Student: The target is a SiaC family regulatory phosphoprotein domain-containing protein from Bacteroidota: MSKFLLLESKNSPRICFDPNNNDFEISGRSFPENAERFYEGALDWINNYTAESDSKIEVNFMLQYVSSSSVICVLQILKAFEDLKGRGGDVSIHWKHQSDDEDILATGEDLASLTNLDFEYSTF

The starting nanobody, numbered sequentially along its chain, is: QVQLVETGGGLVQPGGSLRLSCTASGFTDDSDVMTWYRQAPGKQRELVAVISEGGNFINYTDSVRGRFTISRDNTKNMVYLQMNSLKPEDTAVYYCNVLGRSSWGQGTQVTVSS

The predicted pose of the binder on its target:
Amino acid sequence: MSKFLLLESKNSPRICFDPNNNDFEISGRSFPENAERFYEGALDWINNYTAESDSKIEVNFMLQYVSSSSVICVLQILKAFEDLKGRGGDVSIHWKHQSDDEDILATGEDLASLTNLDFEYSTF
Amino acid sequence: QVQLVETGGGLVQPGGSLRLSCTASGFTDDSDVMTWYRQAPGKQRELVAVISEGGNFINYTDSVRGRFTISRDNTKNMVYLQMNSLKPEDTAVYYCNVLGRSSWGQGTQVTVSS
């Protein structure tokens, strides 16, 4: 399946889903004017993706800012990866936050509580 | 600054119902995703339900799905949690907040006991 790539912009994160290089990342600042429209393509990609047997996917979130409407879309992204895990993928989440950003850490912990995905936390 | 006041808690028998209310003031645009959390004695606070500003996206933890309903009335700056089929394990202090914020109000006590 072809990779999914959106380049970072002023108000939108970089999104890369590249199974051939095992590179799954959402990074930057997320406050797009219409978060549902921005994240739609990424959600569609995950929903159509079929993981290979024995594949291990670590999805890296490296967000410096996330608006409330973006958080809802990130939850939908996480739910889509949870469904992928249910279809036979081995999926985990690496949630990174700036060391002094308690709100980004708290956001990751809240989102984790709404899924059955394994979260690992670190700083950047 | 956002100020949040939770009301509607009380003592109820198993199988009973309660409706919690959250009055929010001082909102900015980034307060458009509202949540309910709960904290049982000796346990960590857990997220229970979320609702988007428009009400078109709603999610729950598995333990309350089908029993609890989150709703909001933006004309009154109110968020609600309708709790049906209550169980003793639902006993907790319930808080409303904006998703991802680390500041909390006083909460409202819900006790489910026979």
């Amino acid at each position: 399946m072809s990779k999914f790539l959106l380049l970072e912009s002023k108000n939108s994160p970089r999104i890369c889903f590249d199974p051939n290089n095992n590179d799954f990342e959402i990074s930057g600042r997320s406050f797009p004017e219409n978060a549902e429209r921005f994240y739609e393509g990424a959600l569609d990609w995950i929903n159509n993706y079929t993981a290979e047997s024995d594949s291990k996917i670590e999805v890296n979130f490296m967000l410096q800012y996330v608006s409330s409407s973006s958080v809802i879309c990130v939850l939908q992204i996480l739910k889509a990866f949870e469904d992928l895990k249910g279809r036979g993928g081995d999926v985990s989440i690496h949630w990174k936050h700036q060391s002094d950003d308690e709100d980004i850490l708290a956001t990751g912990e809240d989102l984790a509580s709404l899924t059955n995905l394994d979260f690992e936390y670190s700083t950047f | 600054q956002v100020q949040l006041v939770e009301t509607g808690g009380g003592l109820v028998q198993p199988g009973g119902s309660l409706r919690l209310s959250c009055t929010a003031s001082g909102f900015t645009d980034d307060s458009d995703v509202m949540t309910w959390y709960r904290q049982a004695p000796g346990k960590q606070r857990e997220l229970v339900a979320v609702i988007s500003e428009g009400g078109n996206f709603i999610n729950y933890t598995d333990s309350v799905r089908g029993r609890f309903t989150i709703s909001r009335d933006n004309t009154k700056n109110m968020v609600y949690l309708q709790m049906n089929s209550l169980k003793p394990e639902d006993t907790a202090v319930y808080y409303c907040n904006v998703l991802g914020r680390s500041s909390w109000g006083q909460g409202t006590q819900v006790t489910v006991s026979s």

Tutor: All structures and binding effects here are computed predictions, and none is an experimental finding.

Student: The first round is L99N, in the binder's CDR3, where leucine rests against target V71 and D110. Is it predicted to help or hurt?

Tutor: It is predicted to hurt. No reliable binding arrangement emerges, probably because a polar amide makes a poor partner for the nonpolar V71. The starting design remains the current lead.

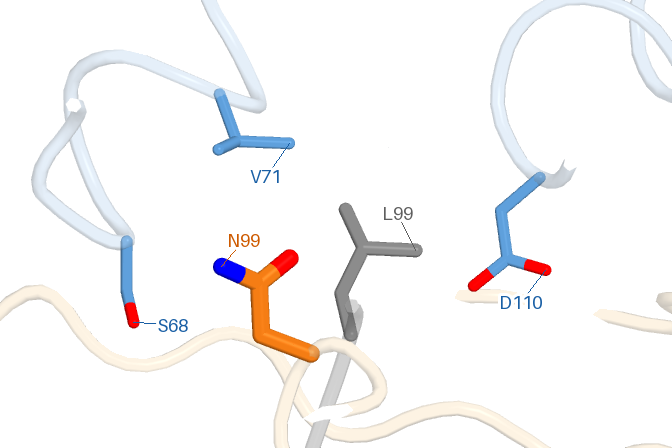
L99N laid onto the earlier pose near target S68, V71 and D110, with the old side chain gray, the new one orange and target residues blue. Dashes in these pictures mark polar contacts in a single prediction; the description keeps to bonds found in a majority of the models.

Student: Binder S31, in CDR1, only grazes target S68. Will S31T let the binder engage more strongly?

Tutor: No, about as strongly in the model. Threonine makes no lasting contact, but there is little to lose, and the lead stands.

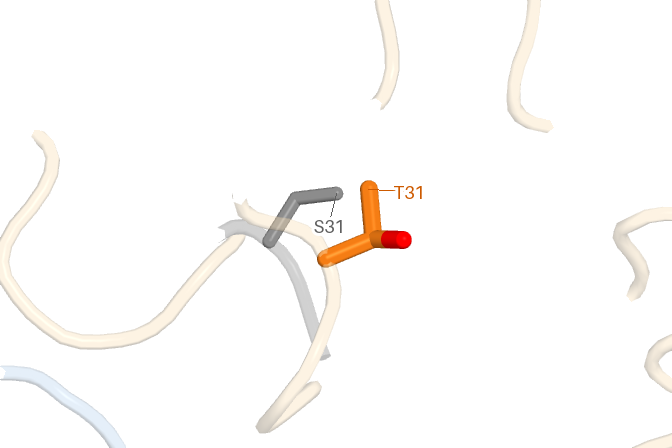
S31T, with no target residue close enough to draw.

Student: What is the expected outcome of S31D at that same spot?

Tutor: Likely comparable to the current lead. Aspartate also just brushes target S68, so its charge seems to find no useful partner.

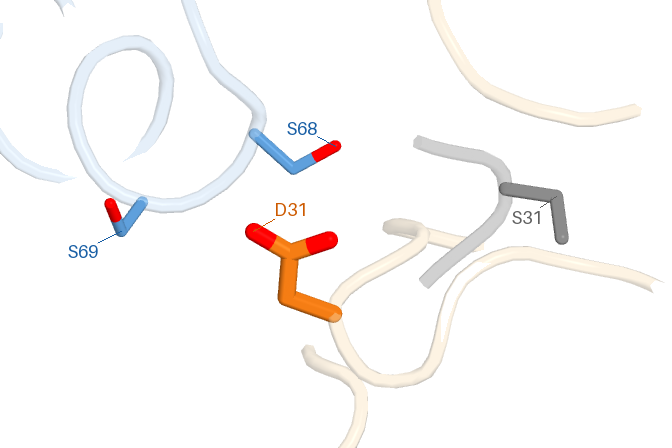
S31D beside target S68 and S69.

Student: Next come S31L, N56D in CDR2, and L99I. The old residues skim target S68, skim E36, and lean on V71 and D110, respectively. Is predicted binding tightened or loosened?

Tutor: Seemingly neither, so none is kept. Binder L31 and D56 have no stable contacts, while I99 keeps both of leucine's partners. Isoleucine plausibly supplies a similar nonpolar surface.

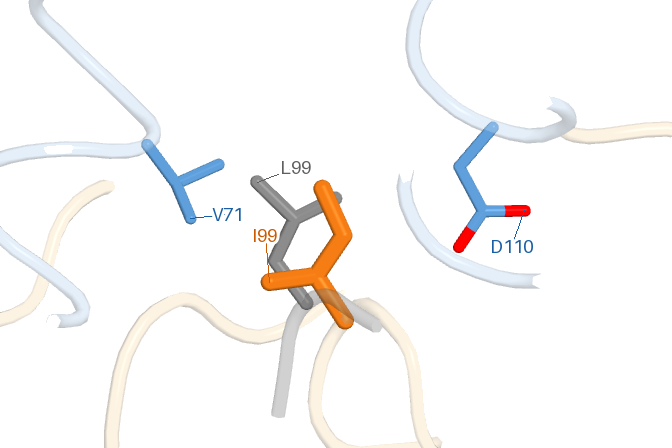
L99I beside target V71 and D110.

Student: Binder D30, in CDR1, has no consistent contact with the target. Does D30E help or hurt?

Tutor: Neither, by prediction. The longer acid still finds no partner, and the lead is unchanged.

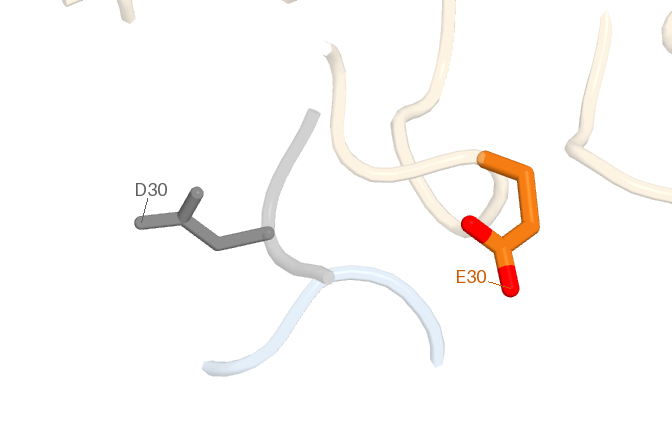
D30E, with no target residue within drawing range.

Student: Binder S52, in CDR2, sits against target I72. Will S52R give stronger engagement?

Tutor: No, weaker engagement is expected, and it is dropped. The model cannot place this binder with confidence. A long, charged arginine probably fits badly where a small serine meets a hydrophobic side chain.

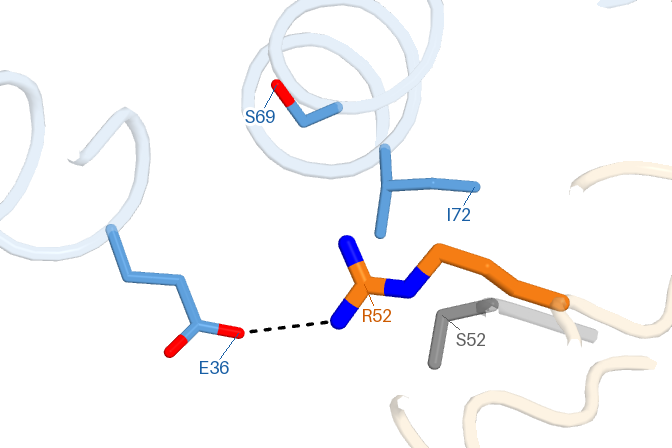
S52R near target E36, S69 and I72.

Student: Binder S102, in CDR3, lightly touches target E102 and D103. What is expected of S102N?

Tutor: Binding is likely comparable to the lead's. Asparagine only grazes target E102, apparently trading one marginal contact for another, so serine stays.

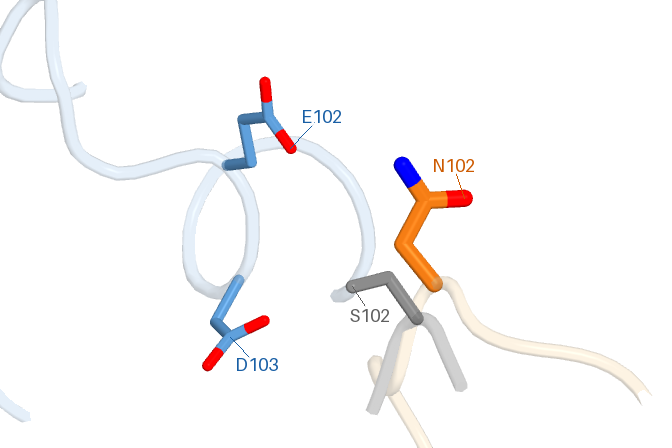
Binder S102N beside target E102 and D103.

Student: Now take D30E, N56E and L99M together. Binder D30 has no steady partner, N56 brushes target E36, and L99 meets V71 and D110. Is modelled binding tightened or loosened?

Tutor: Neither, it seems, and the lead holds. Neither glutamate settles on the target. Methionine keeps leucine's contacts and reaches target L111 too, so an extra contact does not guarantee a net gain.

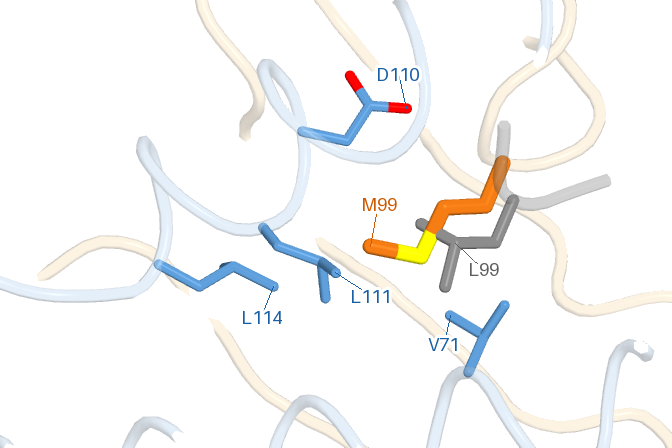
L99M among target V71, D110, L111 and L114.

Student: Binder E53, in CDR2, makes no lasting contact. Does E53S help or hurt?

Tutor: The prediction is neither. Serine also stays clear of the target, suggesting that the charge here matters little. It is not adopted.

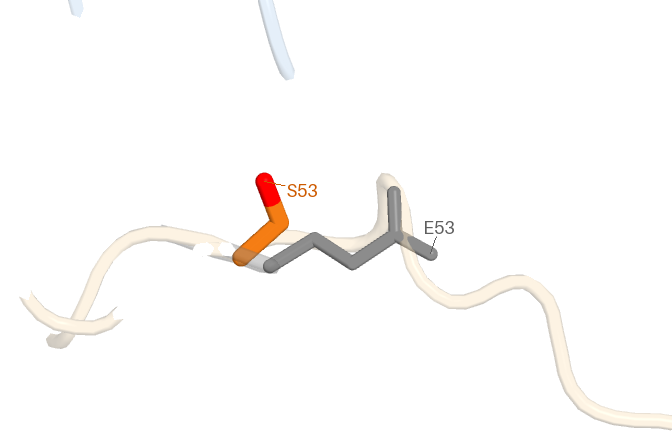
E53S, with no target residue near enough to show.

Student: This round combines V33I in CDR1 with G55F and F57Y in CDR2. Binder V33 lies against target S68 and I72, G55 has no steady contact, and F57 covers I72, L75 and Q76. Will the binder engage more strongly?

Tutor: Yes, more strongly in the model, and this becomes the current lead. The binder shifts its position. I33 now meets target V71 and I72, F55 lies on S69 and I72, and Y57 retains only L75. Binder L47 also picks up target S113, and L99 picks up T107. Fuller burial of the hydrophobic helical surface is a plausible reason, though no single replacement can take the credit.

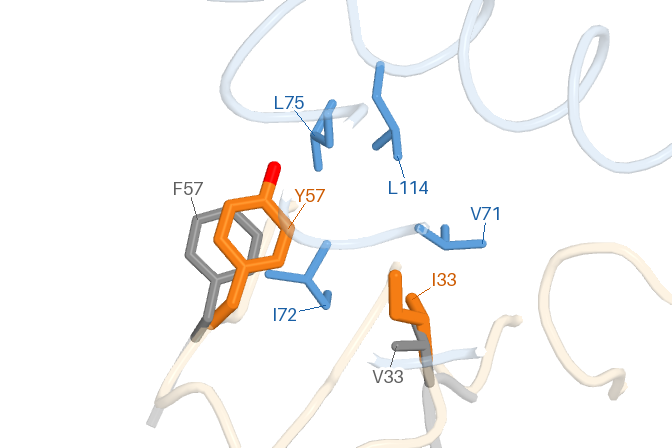
F57Y and V33I with target V71, I72, L75 and L114, the old binder laid onto the new pose.

Student: In this lead, binder L99 contacts target V71, T107 and D110. What is the expected outcome of L99F?

Tutor: Likely improved, and it is carried forward. Phenylalanine gives up T107 but spans target V71, D110, L111 and L114. Binder I33 gains target S68, and L47 swaps S113 for D110. The broad ring probably fills this hydrophobic site more completely than the aliphatic side chains do, although those were tried before the binder shifted.

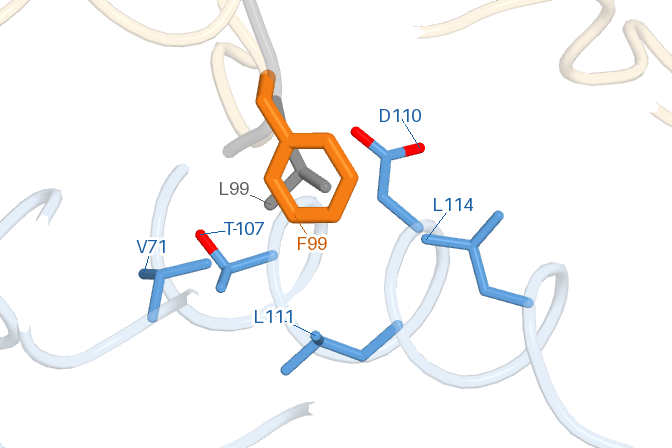
L99F among target V71, T107, D110, L111 and L114.

Student: Binder S102 now rests on target E102 and hydrogen-bonds to D103 through both backbone and side chain. With S102P, is predicted binding tightened or loosened?

Tutor: Greatly loosened, by the look of it, so serine stays. Proline touches target E102 and D103, but both hydrogen bonds vanish, and binder L47 loses target D110. Proline has neither a hydroxyl nor a backbone NH to donate, which probably explains the cost. Asparagine was tolerated earlier, but it keeps the NH, and that lead hardly used this position.

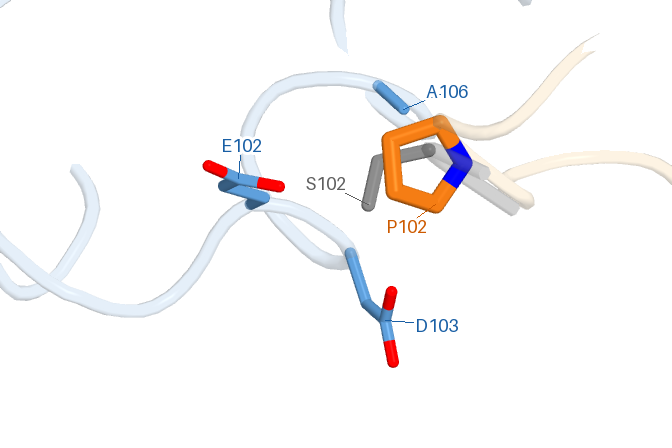
Binder S102P near target E102, D103 and A106.

Student: Binder N59, in CDR2, only just reaches target L114. Does N59F help or hurt?

Tutor: It is predicted to help, and it joins the lead. The ring settles against target L114, while binder L47 trades D110 for S113. An aromatic face presumably covers that leucine better than a small polar amide can.

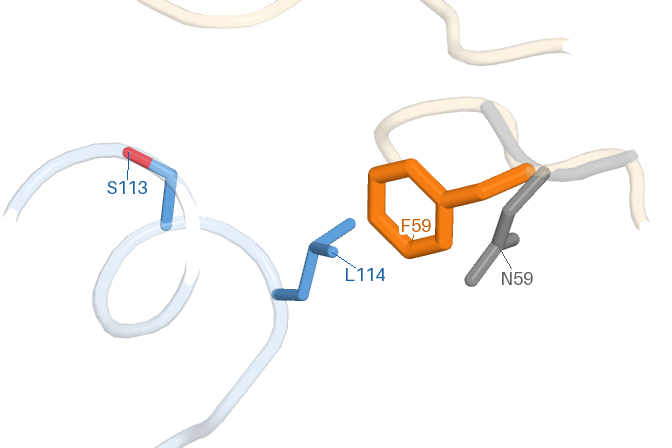
N59F beside target S113 and L114.

Student: Binder E53 still has no regular partner. Will E53V strengthen engagement?

Tutor: No, the computed binding is about as strong, and the lead stands. Valine finds no contact either. Hydrophobic bulk seems to pay only where it reaches the target.

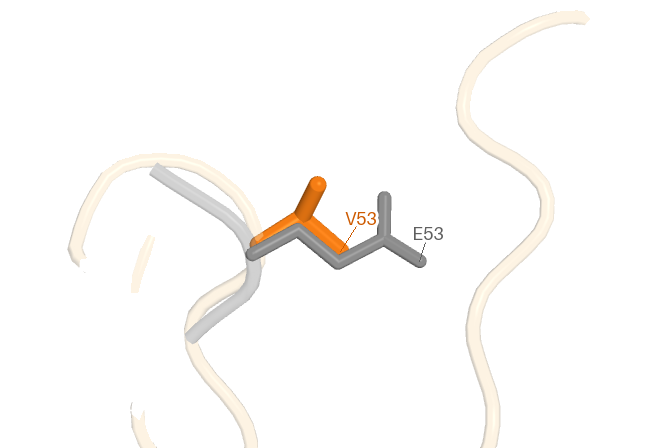
E53V, with no target residue close enough to appear.

Student: Binder F55 lies across target S68, S69 and I72. What is expected of F55E?

Tutor: Likely impaired relative to the lead, so phenylalanine stays. Glutamate holds none of those contacts, and binder L47 loses target S113. A carboxylate probably prefers water to lying over I72.

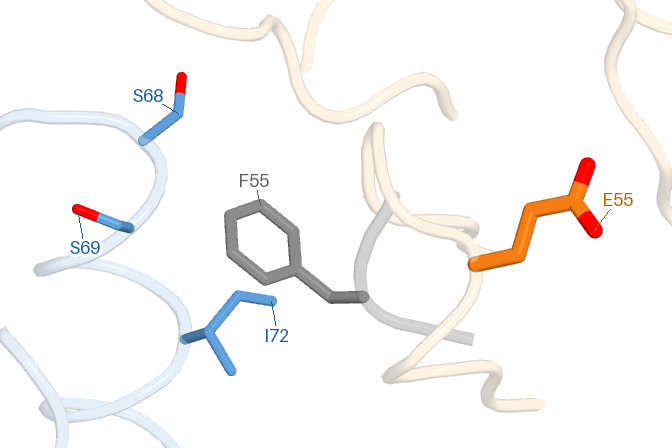
F55E near target S68, S69 and I72.

Student: Consider F55M with R101K and S102W in CDR3. Binder F55 covers target S68, S69 and I72, and R101 skims D103, A106 and D110. Binder S102 touches target E102 and D103, hydrogen-bonding twice to the latter. Is modelled binding tightened or loosened?

Tutor: Loosened a great deal, apparently, and all three are discarded. M55 keeps only target I72, and K101 just brushes D103. W102 moves onto target A106, E109 and D110, with a hydrogen bond to D110. Losing the D103 bonds and some coverage at binder position 55 may outweigh those gains, but the effects cannot be separated.

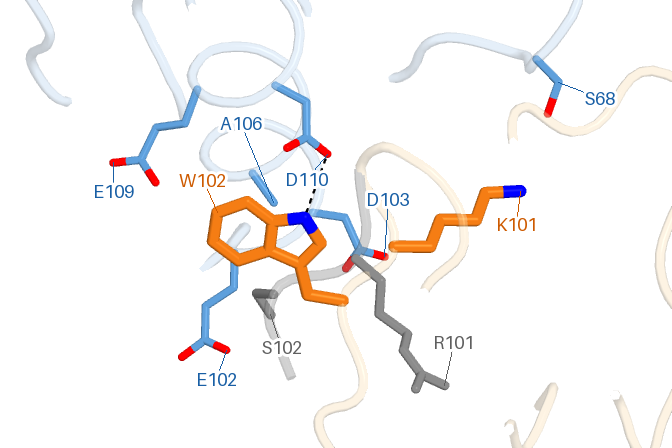
Binder S102W and R101K near target E102, D103, A106, E109 and D110.

Student: How about D30Y, F55Y and R101F? Binder D30 now grazes target S68, F55 covers S68, S69 and I72, and R101 skims D103, A106 and D110. Do they help or hurt?

Tutor: They are predicted to hurt badly, so the lead stands. Y30 still grazes target S68, Y55 keeps all three partners, and F101 brushes D103 and A106. Such small contact changes do not explain the drop. Removing a positive charge near target D103 and D110 might contribute, but that replacement is never tested alone.

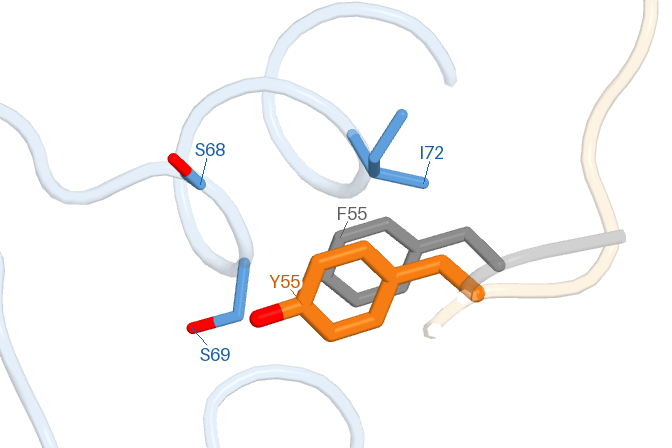
F55Y beside target S68, S69 and I72.

Student: Which design comes out best overall?

Tutor: The one carrying V33I, G55F, F57Y, N59F and L99F. It is predicted to bind far better than the start, with a confidently modelled interface: QVQLVETGGGLVQPGGSLRLSCTASGFTDDSDIMTWYRQAPGKQRELVAVISEGFNYIFYTDSVRGRFTISRDNTKNMVYLQMNSLKPEDTAVYYCNVFGRSSWGQGTQVTVSS

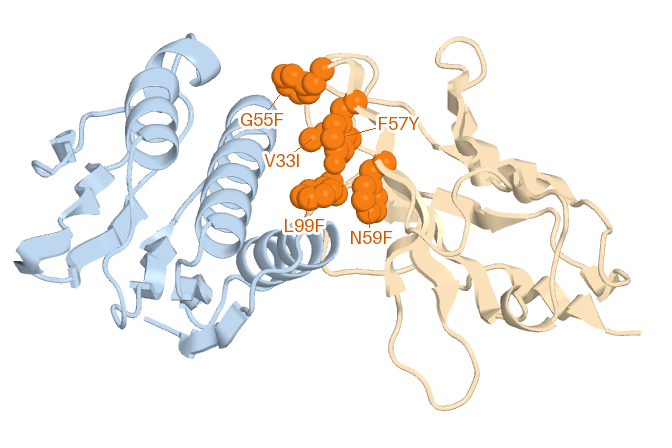
The final complex, with the target pale blue, the binder pale orange and side chains that differ from the start as orange spheres.

Student: So what does this target want from a binder?

Tutor: The predictions favor hydrophobic coverage of its helices, anchored by hydrogen bonds to two aspartates. Phenylalanine suits binder position 99, against target V71, L111 and L114, and position 59, against L114. It also suits position 55, over S68, S69 and I72. Binder I33 and Y57 cover target I72 and L75, though their separate benefits are unknown, and framework L47 meets S113 and L114.

On the polar side, the favored design bonds to target D110 through framework Y37 and the G100 backbone, and to target D103 through the small hydrogen-bond donor S102.

The predictions argue against asparagine at binder position 99, arginine at 52, glutamate at 55 and proline at 102. They also suggest caution with R101, which is replaced only in combinations that fare much worse. The single replacements tried at binder positions 30, 31 and 53 make little predicted difference.